Side-chain preferences of a minibinder against a bacterial GCN5 N-acetyltransferase

The target was a bacterial GCN5 N-acetyltransferase, or possibly one domain of it, from a family of enzymes that transfer acetyl groups from acetyl-CoA. Its binding site comprised the N-terminal strand, a neighbouring helix and the loop leading into that helix.

Target sequence: MYSIEIKAITEIDQQQIDEIMALSAQIPEFDSGYQKQEFERRLTGNACLLLLAFVEGELAGFKLGYALDEQCFYSWLGGVLPDYRSLGLARSMLEAQERWATQAGYKQIQVKTRNQFRSMLNMLISHQYQVVDFRAEPGHIADNRLYLEKSMY

Starting minibinder, 89 residues: MTIWRYAIDPDKIKAGNTFIVDVLGEDGGVIERFRLYRPASQSPWDVKRDLLDHALAKARELGEIVRIIMRDERDLTEAVLLISVELLN

Backbone model:
Amino acid sequence: MYSIEIKAITEIDQQQIDEIMALSAQIPEFDSGYQKQEFERRLTGNACLLLLAFVEGELAGFKLGYALDEQCFYSWLGGVLPDYRSLGLARSMLEAQERWATQAGYKQIQVKTRNQFRSMLNMLISHQYQVVDFRAEPGHIADNRLYLEKSMY
Amino acid sequence: MTIWRYAIDPDKIKAGNTFIVDVLGEDGGVIERFRLYRPASQSPWDVKRDLLDHALAKARELGEIVRIIMRDERDLTEAVLLISVELLN
């Protein structure tokens, strides 16, 4: 039996940003080297949600988003450590984000992914996200970017 | 900040089985009890999602910590899913 804890944080401090950056360094799918300034640029002045997933007390994943406006919430970053995959963490954090966004009054969640991230794409489609646009990367189909949206209440 | 916890044994949440679900309040008293059938079209994770949603709704309604304990009706000695929800002010 796996013991999982999900924490939702709306007031994100510098220590939490440091923890996310350290966790991201251990996730091989992250090819972006976001600096603290990029977090400040995106999060300052916007409503934010940080979800942290713990397995048996160990931090194993995160999901971070922020409001684009009063109606749209953007799911910006997220990942689960390879050793903690197949425990339902990504699904649990997605569902928690949707629940929070609905209760906060958002009408839509937006997310972007790459074609090669099949597990994330399958999860999004199974949760009723719709592909609304894509950007082709000629010669690099795996890097085609998919833009997805889900309407909320 | 909302905190929720769950412990799950997905291999023991078998398709075609019926489960006994207890919903407990903060004092440990049973608020609600019902049976839950898992059809083959649902995964153990679908069951967890639905029961977590139920626990969250009860916690909001009652303004207190809510827990769920689910057991297979054929083996009531062990829980196969535990959920705990706390809404922080």
């Amino acid at each position: 039996m796996y013991s999982i804890e999900i924490k939702a944080i709306t007031e994100i401090d510098q220590q939490q940003i440091d923890e996310i950056m350290a966790l991201s360094a251990q996730i091989p799918e992250f090819d972006s080297g976001y600096q603290k300034q990029e977090f400040e640029r995106r999060l300052t002045g916007n409503a934010c949600l940080l979800l942290l997933a713990f397995v048996e007390g160990e931090l194993a994943g995160f999901k971070l988003g922020y409001a684009l406006d009063e109606q749209c919430f953007y799911s910006w970053l997220g990942g689960v450590l390879p050793d903690y995959r197949s425990l339902g963490l990504a699904r649990s954090m997605l569902e928690a984000q949707e629940r929070w966004a609905t209760q906060a009054g958002y009408k839509q969640i937006q997310v972007k992914t790459r074609n090669q991230f099949r597990s994330m794409l399958n999860m999004l489609i199974s949760h009723q996200y719709q592909v609304v646009d894509f950007r082709a990367e000629p010669g690099h189909i795996a890097d085609n970017r998919l833009y997805l949206e889900k309407s909320m209440y | 900040m909302t905190i929720w916890r769950y412990a799950i044994d997905p291999d023991k949440i078998k398709a075609g089985n019926t489960f006994i679900v207890d919903v407990l309040g903060e004092d440990g008293g049973v608020i609600e009890r019902f049976r839950l059938y898992r059809p083959a079209s649902q995964s153990p994770w679908d069951v967890k999602r639905d029961l977590l949603d139920h626990a969250l709704a009860k916690a909001r309604e009652l303004g207190e910590i809510v827990r769920i304990i689910m057991r297979d009706e054929r083996d009531l000695t062990e829980a196969v899913l535990l959920i705990s929800v706390e809404l922080l002010n």

In the starting design, the binder's first strand paired with the target's strand through backbone hydrogen bonds to target Y2, I4, I6 and A8. The binder's first helix lay against target L87 and G88 in the loop and R91, S92, E95, R99 and Q103 in the helix. All structures and binding outcomes described here were computed, and none was tested by experiment. Each candidate was made from the best design so far and compared with it.

(1) The first candidate carried A7M/W45E/D53Q. Binder A7 had rested on target M1, binder W45 had covered target L87, G88 and R91, and binder D53 had formed a salt bridge with target R99. The variant was predicted to bind far less strongly than the starting design. It could not be placed reliably on the target. Losing a broad aromatic surface and a charge pair together was a plausible cause, although the swaps could not be judged separately.

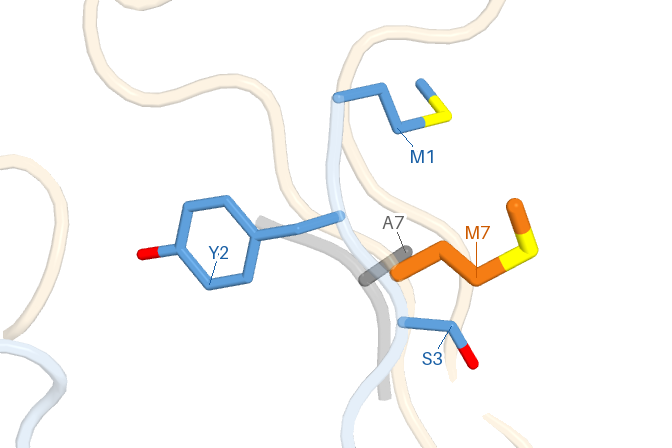
The A7M swap near target M1, Y2 and S3, with the old side chain in gray, the new one in orange and target residues in blue. Here and below, any dashes link polar atoms that lie close in one sampled model; only those that persist from model to model count as bonds in the text.

(2) R5K/Y6F/D9K altered the binder strand, where R5 had formed a salt bridge with target E5, Y6 had contacted target I4 and hydrogen-bonded to target S92, and D9 had touched target M1. These swaps left predicted affinity about as it was, and they were not kept. Both lysines retained the earlier packing, and binder F6 lay against target I4 and S92, but the salt bridge and the side-chain hydrogen bond disappeared. Preserved packing and backbone pairing may have been sufficient here.

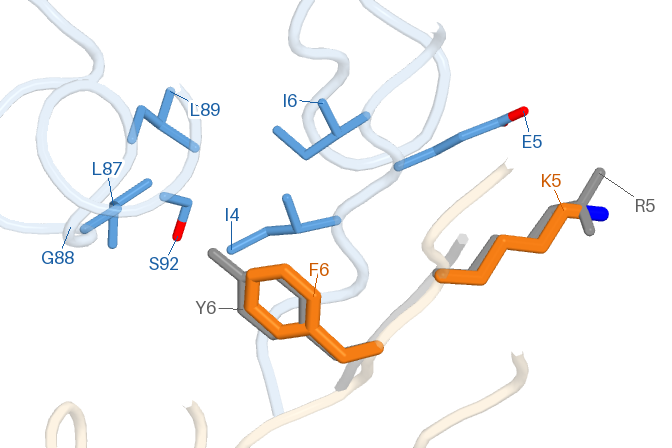
Y6F and R5K beside target I4, E5, L87 and S92.

(3) In T2L/R49G, the strand residue T2 had paired with the backbone of target A8, and the helix residue R49 had leaned on target E95, close to the like charge of target R91. The binder was now expected to bind less readily. Binder L2 only grazed the target strand, without the backbone bond, and G49 scarcely reached target R99. Either loss could have mattered, and glycine also tends to destabilize helices.

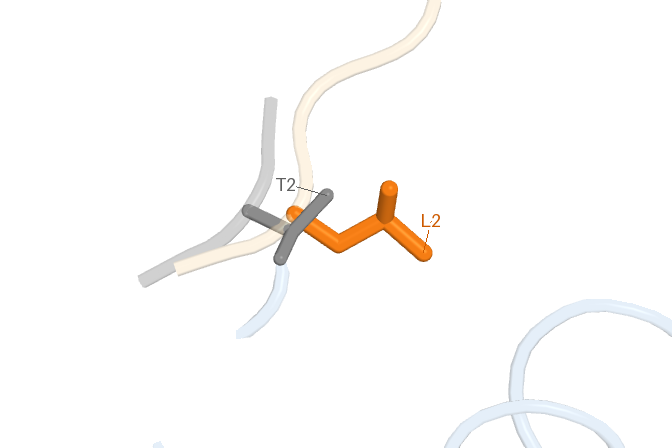
The T2L swap, with no target residue near enough to be drawn.

(4) R49G/R60E again replaced the arginine lying on target E95, together with the one farther along the binder helix that had hydrogen-bonded to target Q103. In the model, this variant bound less strongly than the starting design. Binder G49 made no consistent contact, and E60 merely brushed target Q103. Both candidates containing R49G had thus fallen behind, suggesting that relief of the repulsion from target R91 did not repay the lost packing or helix stability.

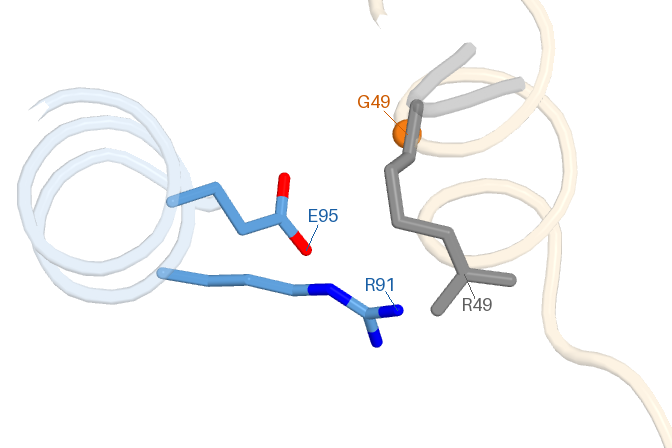
R49G next to target R91 and E95.

(5) R5V/D46T/L52K replaced the binder's salt-bridge partners for target E5 and R91, along with a helix leucine that had only skimmed target R99. The combination greatly weakened predicted affinity, and the starting design remained the best so far. No dependable binding geometry emerged. Removing charge pairs from both strand and helix, while placing a lysine near target R99, probably spoiled the electrostatic match.

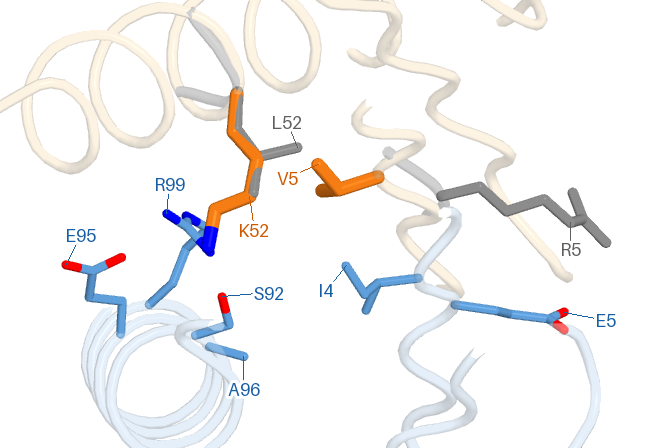
R5V and L52K, superimposed on the earlier design's pose, near target E5, E95, A96 and R99.

(6) L52M/R60Q changed the binder helix, where L52 had lain at the fringe of target R99 and R60 had hydrogen-bonded to target Q103. The binder was now predicted to bind far more readily, and both swaps were carried forward. Binder M52 settled against target R99, and Q60 kept the bond to target Q103. Elsewhere, binder I3 reached target K7 and binder Y6 bonded to the backbone of target L87, while binder I8 lost its pairing with target Y2. Flexible methionine may have fitted the arginine's aliphatic stem better, and glutamine offered a hydrogen bond without positive charge.

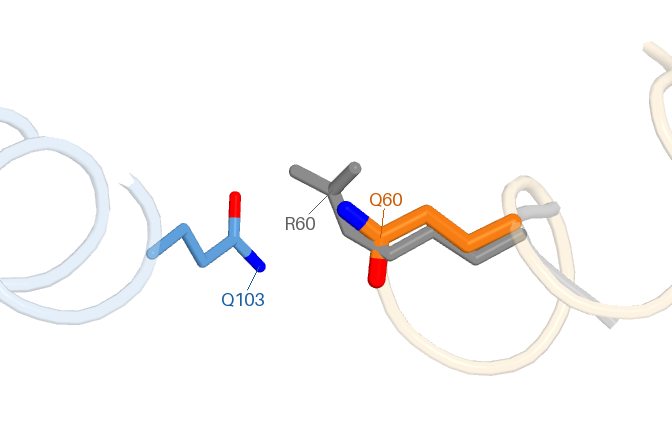
R60Q beside target Q103.

(7) The next candidate was W4L/R5Y/L56H. Binder W4 had spanned target I6, A96 and R99, binder R5 had paired with target E5, and binder L56 had rested on target R99. The variant was computed to bind far less strongly than the best design so far, and its position on the target was uncertain. Leucine may have been too small to bridge the target's strand and helix, although the other swaps also removed potentially useful chemistry.

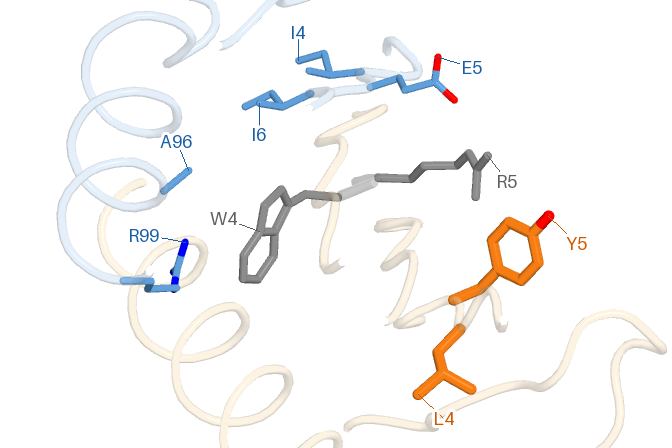
W4L and R5Y, superimposed on the earlier design's pose, near target E5, I6, A96 and R99.

(8) R5K/A7T/Q60S altered the salt bridge to target E5, the small side chain on target M1 and the hydrogen bond to target Q103. Predicted affinity fell sharply. Binder T7 gained a hydrogen bond to target S3, but K5 formed no salt bridge and S60 hardly reached target Q103. The pairing with target Y2 returned, while the recently gained contacts with target K7 and L87 vanished. Because R5K had been tolerated in candidate 2, the branched threonine or the short serine seemed the likelier cause.

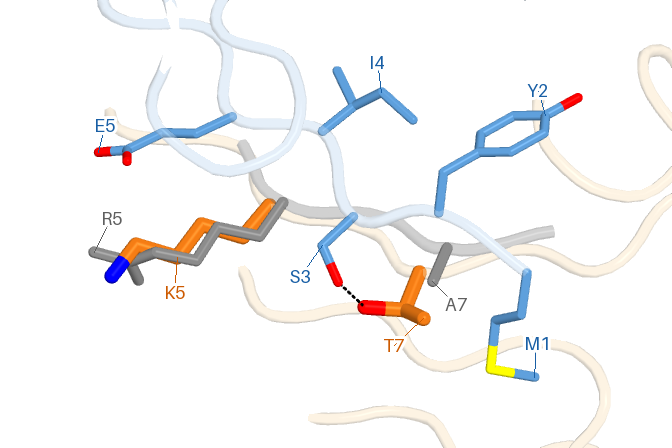
A7T and R5K alongside target M1 through E5.

(9) In W45Q/A79V, the helix tryptophan had covered target L87, G88 and R91, whereas the loop alanine had made only glancing contact with target M1. The binder was now expected to bind less readily. Binder Q45 touched only target R91, V79 remained peripheral, and binder Y6 lost its bond to target L87. Uncovering the target loop was the likely cost, since a flat indole ring suits the exposed backbone around a glycine.

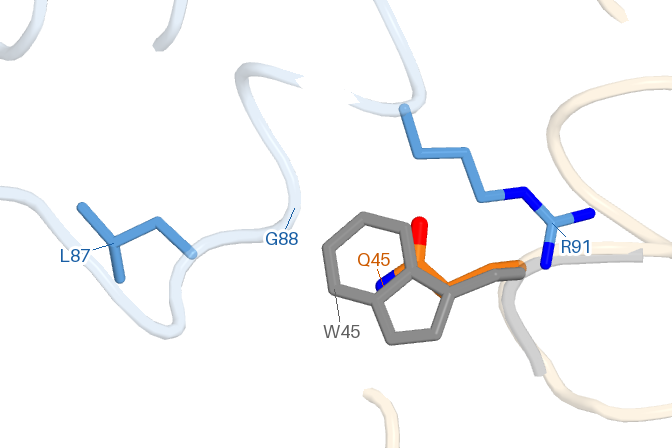
W45Q beside target L87, G88 and R91.

(10) I3W/A7I enlarged two residues of the binder strand, the first lying across target E5 and K7 and the second against target M1. The modelled variant bound far less strongly than the best design so far. Both positions kept their partners, binder I7 added target S3, binder M1 reached target K7, and the pairing with target Y2 reappeared. However, the hydrogen bonds to target L87 and Q103 were lost, so the added bulk may have shifted the whole binder.

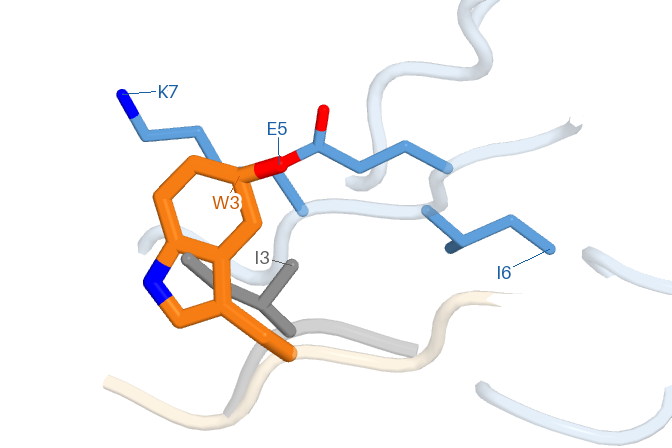
I3W beside target E5, I6 and K7.

(11) T2F/M52L changed the residue paired with target A8 and returned the methionine on target R99 to leucine. These swaps greatly weakened computed affinity. Binder F2 kept the backbone bond and added packing against target A8, whereas L52 had no lasting contact with the target. This pointed to the value of methionine at position 52, although a penalty from phenylalanine could not be excluded.

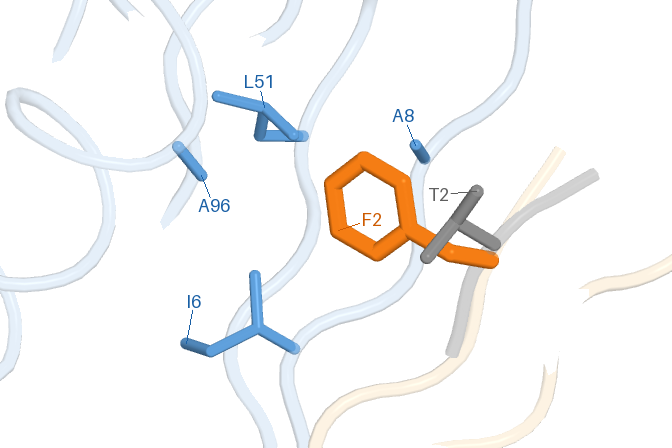
T2F among target I6, A8, L51 and A96.

(12) Y6W/D46W/R49Q came next. Binder Y6 had lain against target I4 and hydrogen-bonded to target L87 and S92, while binder D46 and R49 had engaged target R91 and E95, respectively. The binder was now predicted to bind far less readily, and no trustworthy complex was obtained. Two new tryptophans may have crowded the start of the target helix, and the salt bridge to target R91 was no longer possible.

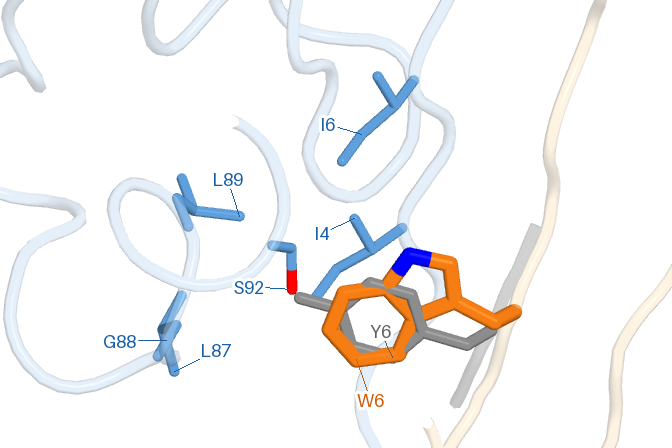
Y6W near target I4, I6, L87, G88, L89 and S92.

(13) R5M/D46S/D53S put neutral side chains in place of the binder's salt-bridge partners for target E5, R91 and R99. By prediction, the variant bound far less strongly than the best design so far. It had no well-defined placement on the target. As in candidate 5, the result suggested that these charge pairs collectively helped to orient the binder.

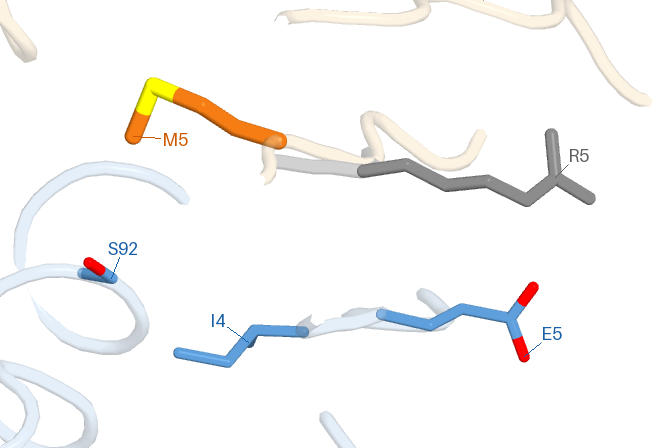
R5M, superimposed on the earlier design's pose, near target I4, E5 and S92.

(14) M1I/I3V modified the start of the binder strand, where M1 had lightly touched target A8 and I3 had lain across target E5 and K7. The pair weakened predicted affinity. The new residues had the same partners as the old, so the contacts did not explain the decline.

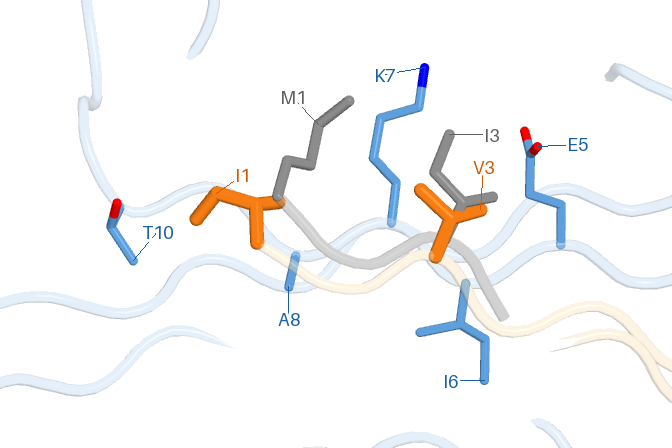
I3V and M1I alongside target E5, K7, A8 and T10.

(15) T2I/W4Y/D53N involved both strand and helix. Binder T2 had paired with target A8, W4 had spanned target I6, A96 and R99, and D53 had formed a salt bridge with that same arginine. The binder was now expected to bind more readily, and all three swaps were carried forward. Binder I2 kept the backbone bond, Y4 preserved the packing and added a hydrogen bond to target R99, and N53 held that arginine through a hydrogen bond. Binder M1 also reached target K7. Neutral polar partners may have served target R99 well, but no swap was tested alone.

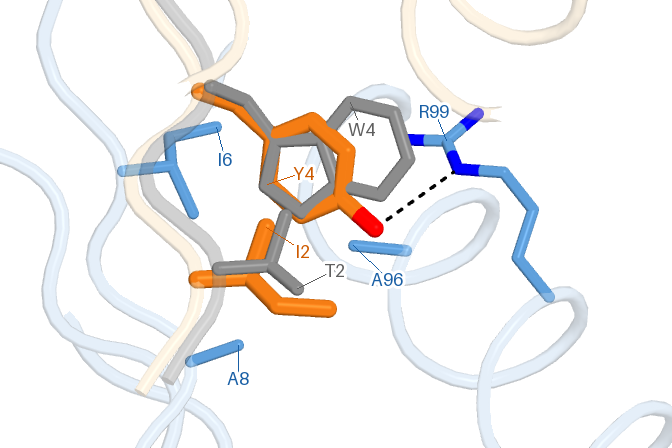
W4Y and T2I near target I6, A8, A96 and R99.

(16) R5Y/Y6I replaced the binder arginine paired with target E5 and the tyrosine that by now hydrogen-bonded to target S92 and the backbone of target L87 and G88. The variant was predicted to bind far less strongly than the best design so far. Binder Y5 lay against target S3 instead, and binder I6 retained only the contacts with target I4. Binder I8 and P10 regained contact with target Y2, which apparently could not offset the lost salt bridge and hydrogen bonds.

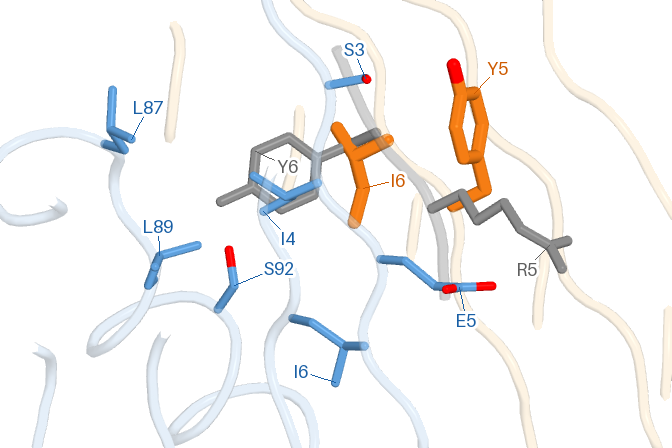
Y6I and R5Y near target S3, I4, E5, L87 and S92.

The best design overall was candidate 15, which carried T2I/W4Y/L52M/D53N/R60Q relative to the start. Its interface was modelled with confidence, and it was predicted to bind far more strongly than the starting design.

Final sequence: MIIYRYAIDPDKIKAGNTFIVDVLGEDGGVIERFRLYRPASQSPWDVKRDLMNHALAKAQELGEIVRIIMRDERDLTEAVLLISVELLN

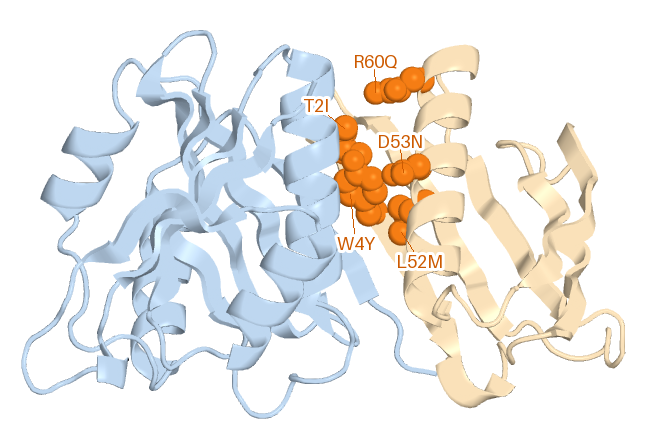
The final complex, with the target in pale blue, the binder in pale orange and the side chains that differ from the start as orange spheres.

Taken together, the predictions favored a binder strand whose positions 2, 4 and 6 paired with the backbone of target A8, I6 and I4. Position 4 suited an aromatic ring reaching across to the target helix, with tyrosine also bonding to target R99. Position 6 suited a tyrosine directed at target L87, G88 and S92, and position 5 a positive side chain beside target E5, although phenylalanine and lysine, respectively, were tolerated in the starting background. Extending the pairing to target Y2 appeared unnecessary.

On the binder helix, the predictions favored tryptophan at position 45 over the target loop, aspartate at 46 opposite target R91, and glutamine at 60 within reach of target Q103. Target R99 was best accommodated by binder M52, N53 and L56, which combined nonpolar packing with a hydrogen bond. Less favored candidates had added bulk at binder positions 3 and 7, glycine at 49, non-aromatic residues at 4, 6 or 45, or several salt bridges removed at once. Because every candidate combined swaps, these preferences remained inferences about individual positions.